# Substitutions in a nanobody designed against an Alicyclobacillus glutaredoxin family protein

Target, a glutaredoxin family protein from Alicyclobacillus: MAKVKVYASSTCVYCRKAKEFLKQNEVDYEEVDVMTEIGKHELEKLGFNVVPILLIDDQVIRGFNKVAIQEALHLDMTTP

Starting nanobody (VHH), numbered sequentially along the chain: EVQLVESGGGLVQAGGSLRLSCVASGITSLSGPMAWYRQPPGNERDWVATIAGGRTVYADSVKGRFTVSRDNAKNTLYLQMNSLEPEDTATYYCWDFFNNIWGQGTLVTVSS

Folding the sequences together gives this model.
Amino acid sequence: MAKVKVYASSTCVYCRKAKEFLKQNEVDYEEVDVMTEIGKHELEKLGFNVVPILLIDDQVIRGFNKVAIQEALHLDMTTP
Amino acid sequence: EVQLVESGGGLVQAGGSLRLSCVASGITSLSGPMAWYRQPPGNERDWVATIAGGRTVYADSVKGRFTVSRDNAKNTLYLQMNSLEPEDTATYYCWDFFNNIWGQGTLVTVSS
Repeated sequence: MAKVKVYASSTCVYCRKAKEFLKQNEVDYEEVDVMTEIGKHELEKLGFNVVPILLIDDQVIRGFNKVAIQEALHLDMTTP
Repeated sequence: EVQLVESGGGLVQAGGSLRLSCVASGITSLSGPMAWYRQPPGNERDWVATIAGGRTVYADSVKGRFTVSRDNAKNTLYLQMNSLEPEDTATYYCWDFFNNIWGQGTLVTVSS
């Protein structure tokens, strides 16, 4: 089972799209809310100041990049 | 259960070098995002360096002196510390961004 962690904020459209994409593909994930002090600290220490950021196994994916996410998760290329 | 174990700490004179190791055990590996932190005596835990997605990022206070690396085959994260200063004295911890866990720490003491 791939390990997935999503850094997101509630005001981020592409964060919502990324989470919806993961749910549609039945992928469990942990969400880190970057609007909290702890979440913001983690995001910054990963070297980013933008969301969403997805950690999938050993990969770090910047933004809602469907192709990169599918490849990291070994999903079929059936995205809309 | 994932456990992280740091080693390689010790007493060293200023200007010296040490290489710290962080080994993961259990059902996970150290191939994902990892970081080093340190806690100087009587102070808060401070970020030192991160390795993630082929990137390494360093705190300004250690840039040019410390290098993070890892050996995925050995499931080990390293911190090479050169040109050590007394201000580097601290307990050093590794941190796993995926599992949100700390190691037990390894003490580095830098004498002047």

All structures and binding effects described here were predicted by computation, and none was measured.

## Trial 1: Phe97Tyr

Introduced into the starting binder, which served as the reference, Phe97Tyr lowered the predicted affinity. Phe97, in CDR3, had packed against the target's helical residues Glu42, Lys45 and Leu46, while its backbone hydrogen-bonded to target Lys5. The variant could not be placed reliably on the target. Tyrosine adds only a hydroxyl, which suggested little room or no polar partner at the ring's tip.

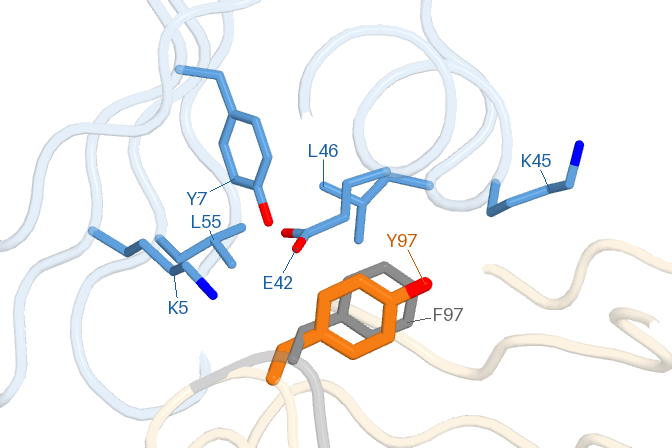
Phe97Tyr near target Lys5, Glu42, Lys45 and Leu46, with the old side chain gray, the new one orange and target residues blue. Here and below, any dashes link polar atoms that lie close in one sampled model; only those that persist from model to model count as bonds in the text.

## Trial 2: Phe98Tyr

The Phe98Tyr variant's predicted affinity sank below that of the reference. Phe98, also in CDR3, had rested on target Lys3, Val4, Lys5, Leu55, Ile56 and Asp57. No dependable binding geometry emerged for tyrosine, so it could only be inferred that a longer, more polar ring suited this partly hydrophobic patch less well.

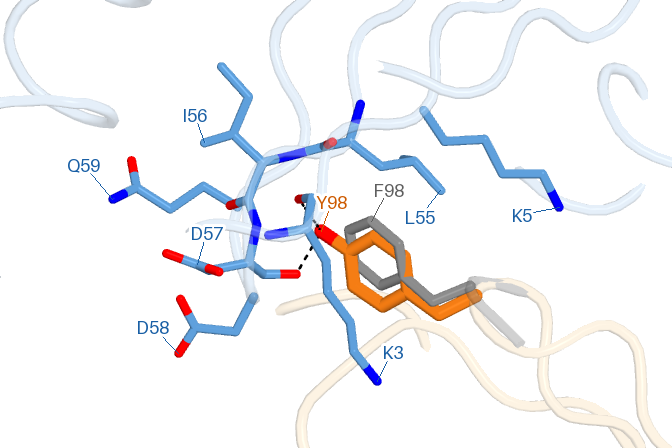
Phe98Tyr near target Lys3, Lys5, Leu55, Ile56 and Asp57.

## Trial 3: Phe97Leu

The computed verdict on Phe97Leu was greatly reduced binding, and the arrangement of the complex became uncertain. Leucine is hydrophobic but lacks a broad, flat face. Together with the tyrosine result, this suggested that the site formed by target Glu42, Lys45 and Leu46 favored the particular shape of an unsubstituted phenyl ring.

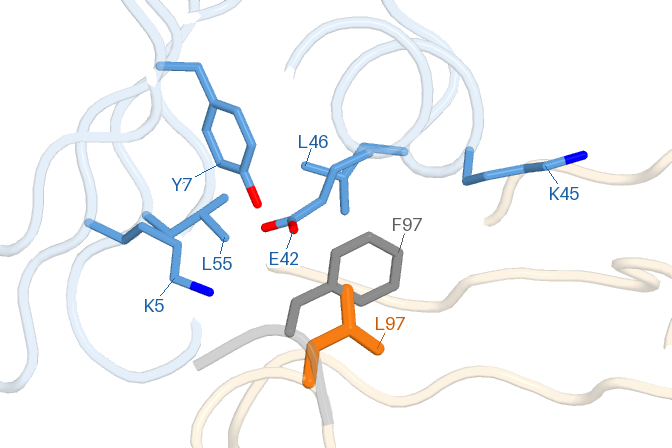
Phe97Leu near target Lys5, Glu42, Lys45 and Leu46.

## Trial 4: Phe98Leu

The Phe98Leu variant showed greatly improved predicted binding to the target and became the reference. Leucine kept the packing against target Lys3, Val4, Leu55 and Asp57 but gave up that against Lys5 and Ile56. Since a smaller footprint did better, fit probably mattered more than size: a branched aliphatic side chain may have settled against these strands more easily than a rigid ring.

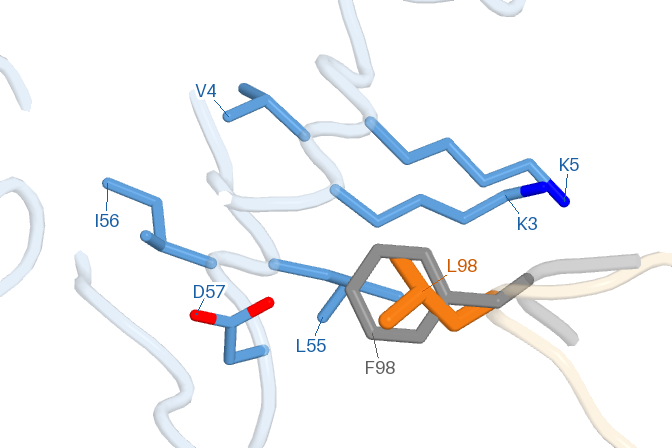
Phe98Leu near target Lys3, Val4, Lys5, Leu55, Ile56 and Asp57.

## Trial 5: Pro33Trp

Per the model, binding after Pro33Trp moved sharply downward. Pro33, in CDR1, had packed on target Leu46, Leu55 and Val60. Tryptophan retained these contacts, reached Asp58 and Gln59, and hydrogen-bonded to the backbone of target Asp57. Binder Gly32 gained a backbone hydrogen bond to target Asp58, while binder Asn99 lost its bond to Lys3. The added contacts did not explain the decline; proline's compactness or its restraint of the loop may have mattered more.

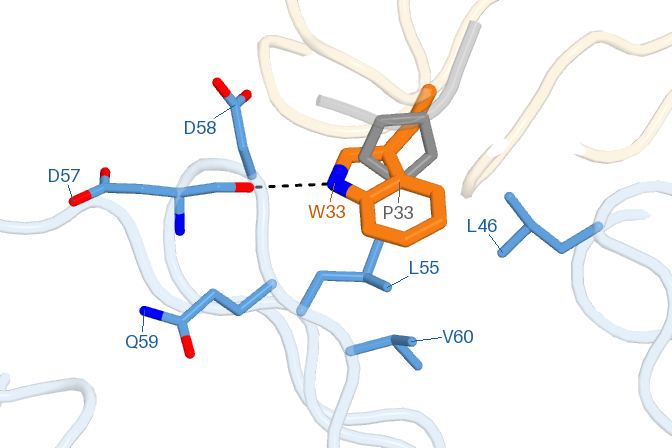
Pro33Trp near target Leu46, Leu55, Asp57, Asp58, Gln59 and Val60.

## Trial 6: Pro33Asp and Leu98Thr

Introduced together, Pro33Asp and Leu98Thr severely compromised the predicted affinity and left no trustworthy model of the complex. Aspartate brought a charge to the position facing target Leu46, Leu55 and Val60, and threonine offered less nonpolar surface to Val4 and Leu55. Either could have weakened hydrophobic packing, but their effects could not be separated.

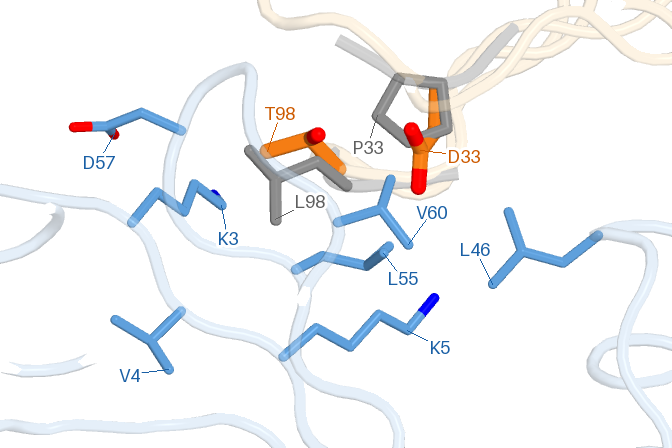
Pro33Asp and Leu98Thr overlaid on the reference pose, near target Lys3, Val4, Leu46, Leu55 and Val60.

## Trial 7: Pro33Arg and Gly53Asn

The modelled affinity of the Pro33Arg and Gly53Asn variant fell far below the reference, and its position on the target was unresolved. Gly53, in CDR2, had only grazed target Val60. A long, charged arginine seemed a poor match for the hydrophobic patch beneath binder position 33, although the asparagine could also have contributed.

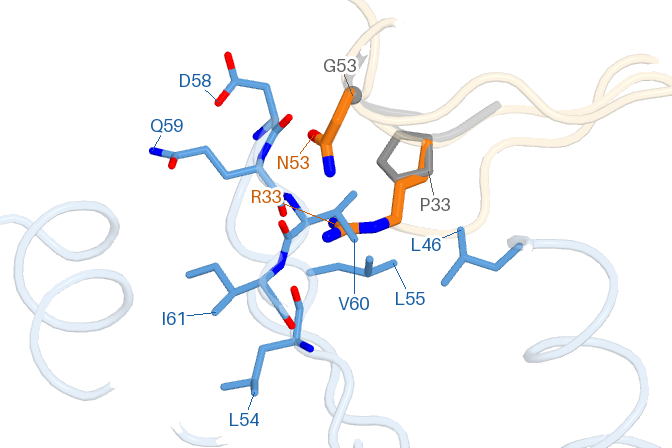
Pro33Arg and Gly53Asn overlaid on the reference pose, near target Leu46, Leu55, Asp58 and Val60.

## Trial 8: Ser31Thr and Gly53Ala

The predicted verdict on Ser31Thr with Gly53Ala was essentially unchanged binding. In CDR1, threonine brushed target Asp58 just as serine had. Alanine's methyl group turned a marginal contact with target Val60 into packing, but the pair brought no net benefit and was not carried forward.

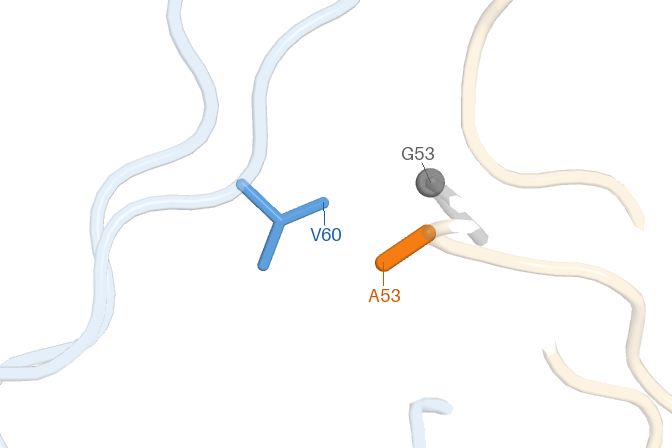
Gly53Ala beside target Val60.

## Trial 9: Gly32Pro and Leu98Tyr

The variant carrying Gly32Pro and Leu98Tyr showed much weaker predicted binding. Proline lost glycine's slight contact with target Asp57 and Asp58. Tyrosine still packed on target Lys3, Leu55 and Asp57 and hydrogen-bonded to the backbone of Ile56, Asp57 and Asp58, but no longer packed on Val4. The result agreed with the earlier preference for leucine over rings, though proline may also have distorted CDR1.

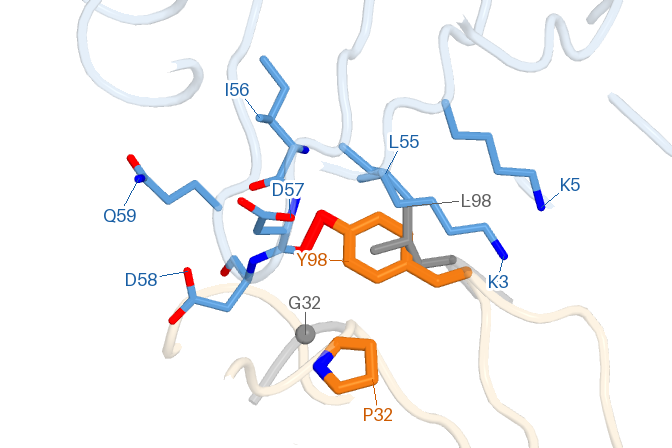
Gly32Pro and Leu98Tyr near target Lys3, Leu55, Ile56, Asp57 and Asp58.

## Trial 10: Arg55Phe

Relative to the reference, computed binding after Arg55Phe moved downward. Arg55, in CDR2, had hydrogen-bonded to the backbone of target Gly47. Phenylalanine packed on target Phe48 instead, and the binder's framework residue Tyr37 lost its hydrogen bond to target His41. This loop edge of the target may have suited a flexible polar side chain better than an aromatic one.

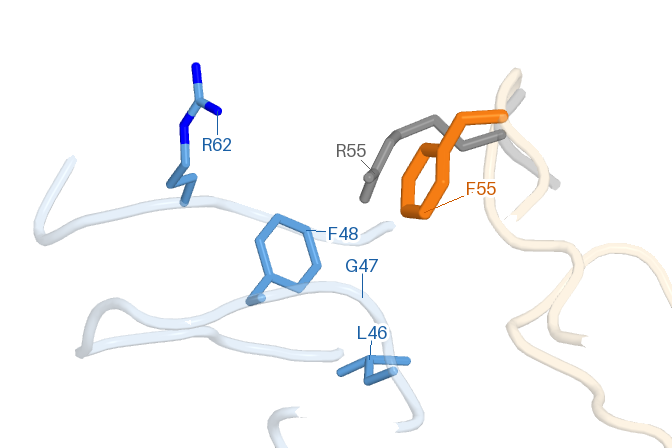
Arg55Phe near target Leu46, Gly47 and Phe48.

## Trial 11: Thr50Tyr and Gly53Ile

Introduced into CDR2, Thr50Tyr and Gly53Ile gave a far lower predicted affinity, with no convincing bound arrangement. Thr50 had packed on target Lys45 and hydrogen-bonded to its backbone, while Gly53 lay just within reach of Val60. Both replacements were much bulkier, so crowding was plausible, but neither could be singled out.

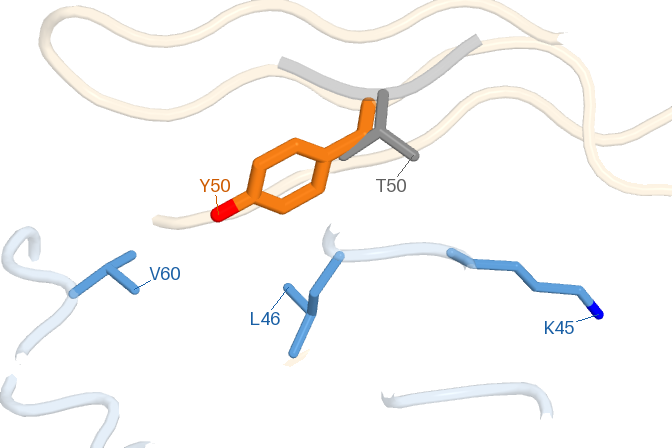
Thr50Tyr near target Lys45, Leu46 and Val60.

## Trial 12: Asn100Gly

The Asn100Gly variant's predicted affinity rose above the reference, which it replaced. Asn100, in CDR3, had hydrogen-bonded to target Lys5 and Glu30, whereas glycine made only glancing contact with Lys5. Binder Asn99 also lost its bond to target Lys3, and binder Ser31 gained one to Asp58. These changes did not readily explain the gain. Exposed hydrogen bonds often contribute little because water competes for them, and glycine may have let CDR3 relax.

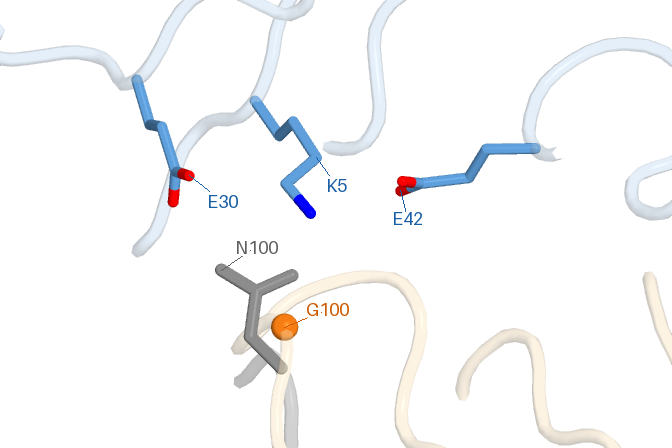
Asn100Gly near target Lys5, Glu30 and Glu42.

## Trial 13: Gly32Ser

The model's verdict on Gly32Ser was no appreciable change in binding, and the reference was retained. Glycine had skimmed target Asp58, and serine made similarly faint contact with Asp57 and Asp58. The new hydroxyl apparently found no firm partner on this acidic loop.

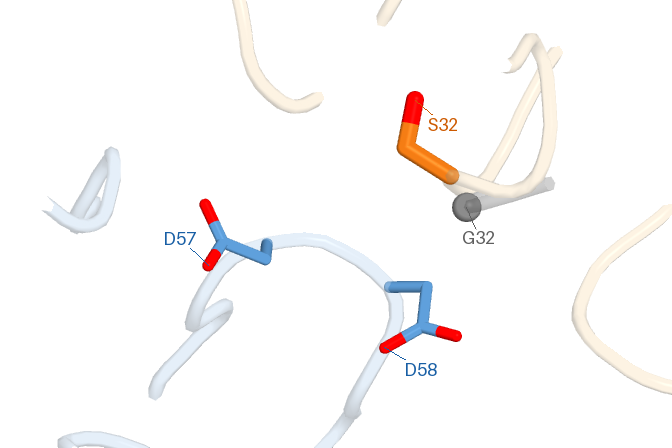
Gly32Ser near target Asp57 and Asp58.

## Trial 14: Gly32Gln

The Gly32Gln variant showed about the same predicted binding as the reference and was not adopted. Despite its length, glutamine only brushed target Asp57 and Asp58. Binder Ser31 lost its hydrogen bond to Asp58 without evident cost, which suggested that this bond contributed little.

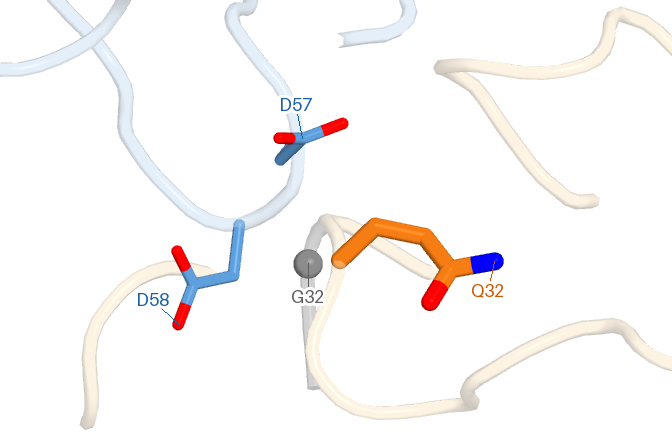
Gly32Gln near target Asp57 and Asp58.

## Trial 15: Arg55Phe

Per the model, binding moved downward when Arg55Phe was made in the reference containing Gly100. Here arginine had only light contact with target Leu46 and Gly47, and phenylalanine only with Leu46. A lost hydrogen bond therefore could not account for both trials of this substitution. Arginine's flexibility or its tolerance of solvent remained possible explanations.

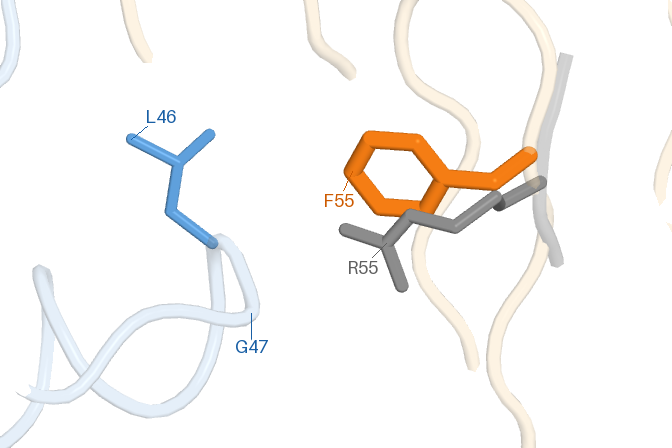
Arg55Phe near target Leu46 and Gly47.

## Trial 16: Gly32Asn and Phe97Val

Introduced into the binder, Gly32Asn and Phe97Val markedly reduced the predicted affinity. Valine kept the backbone hydrogen bond to target Lys5 but lost the packing on Glu42, Lys45 and Leu46. Binder Pro33 came away from target Leu46 and Val60, and Ser31 lost its bond to Asp58. New packing, of binder Asn32 on Asp57, Arg55 on Phe48 and Val57 on Gly47, did not compensate. Given the earlier single substitutions at these positions, loss of the ring was the likelier cause, though it was not isolated.

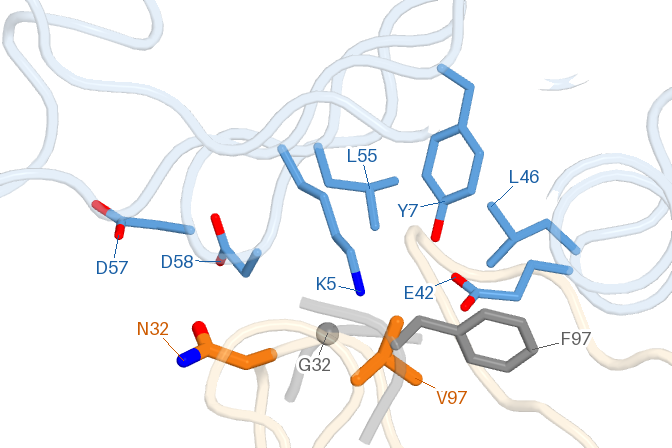
Gly32Asn and Phe97Val near target Lys5, Glu42, Leu46, Asp57 and Asp58.

## Trial 17: Phe97Arg and Leu98Phe

The computed affinity of the Phe97Arg and Leu98Phe variant dropped far below the reference, and no reliable pose was found. Arginine put a charge where the ring had packed on target Glu42, Lys45 and Leu46. Phenylalanine at binder position 98, facing target Lys3, Leu55 and Asp57, reversed the favorable substitution of trial 4. Both may have contributed.

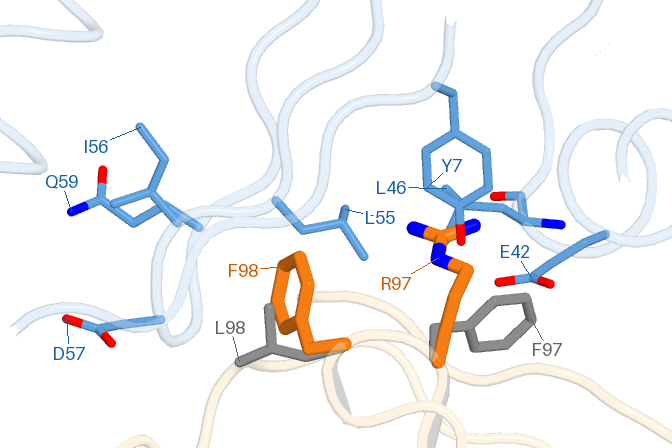
Phe97Arg and Leu98Phe overlaid on the reference pose, near target Glu42, Leu46, Leu55 and Asp57.

## Trial 18: Ser31Tyr and Pro33Asp

The modelled verdict on Ser31Tyr with Pro33Asp was much poorer binding, with the binder's placement left uncertain. Tyrosine replaced a small residue that had hydrogen-bonded to target Asp58, and aspartate again replaced the proline that packed on Leu46, Leu55 and Val60. A charge against that nonpolar surface was a plausible cause, but Pro33Asp was never tested alone.

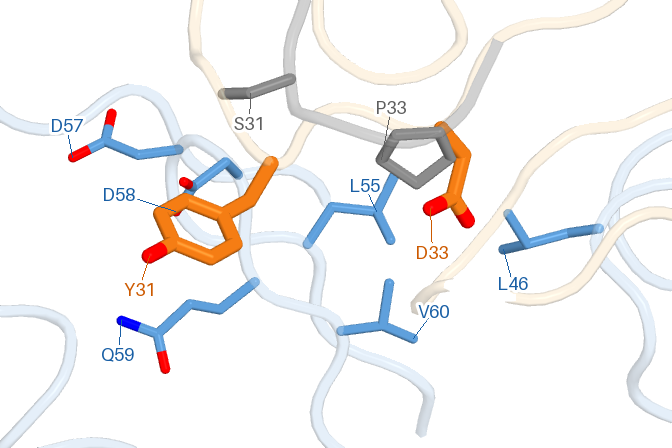
Ser31Tyr and Pro33Asp overlaid on the reference pose, near target Leu46, Leu55, Asp58 and Val60.

## Trial 19: Ser31Ala and Val57Asp

The variant with Ser31Ala and Val57Asp showed improved predicted binding and became the reference. Alanine packed on target Asp58 in place of serine's hydrogen bond. Binder position 57, in CDR2, made no persistent contact with the target as either valine or aspartate, so any effect there was presumably indirect. The contacts did not reveal which substitution produced the gain.

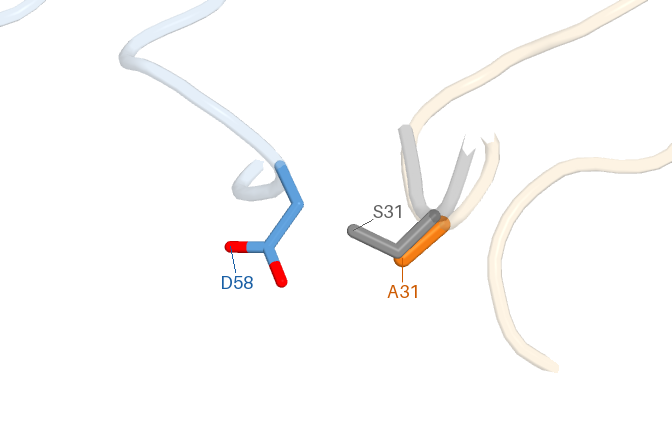
Ser31Ala beside target Asp58.

## The final design and the target's preferences

The best design carried Ser31Ala, Val57Asp, Phe98Leu and Asn100Gly. It was predicted to bind far better than the starting nanobody, through a confidently modelled interface.

Final nanobody: EVQLVESGGGLVQAGGSLRLSCVASGITSLAGPMAWYRQPPGNERDWVATIAGGRTDYADSVKGRFTVSRDNAKNTLYLQMNSLEPEDTATYYCWDFLNGIWGQGTLVTVSS

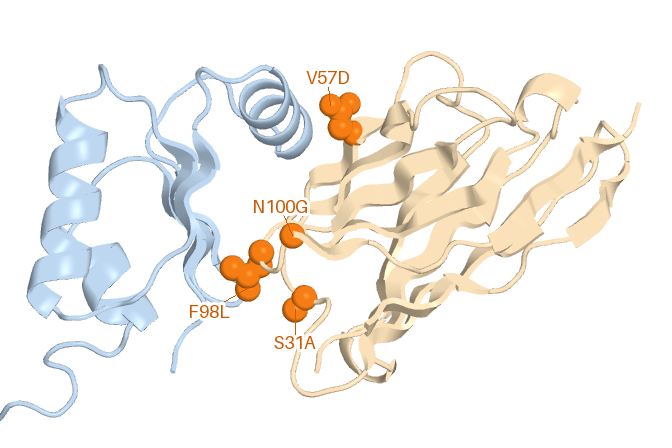
The final complex, with the target pale blue, the binder pale orange and side chains that differ from the start shown as orange spheres.

The predictions favored an interface built on closely fitted nonpolar residues. Binder position 97 called for phenylalanine, packed on target Glu42, Lys45 and Leu46 with its backbone bonded to Lys5. Position 98 did best with leucine, against target Lys3, Val4, Leu55 and Asp57, and position 33 with proline, against Leu46 and Val60.

Around this core, binder Thr50 and Arg55 hydrogen-bonded to the backbone of target Lys45 and Leu46, respectively. Framework residues Tyr37 and Trp47, which were never varied, contacted target His41 and Lys45. Glycine was preferred to asparagine at binder position 100, Ala31 and Asp57 were favored as a pair, and position 32 tolerated serine or glutamine.

The predictions argued against replacing the binder's Phe97 or Pro33, against rings at positions 55 and 98, and against enlarging positions 50 and 53 together. Every variant with a charge at position 33 or 97 also fared badly, although each carried a second substitution. Extra contacts and hydrogen bonds were an unreliable guide on this target, where the largest predicted gain came from a smaller hydrophobic side chain.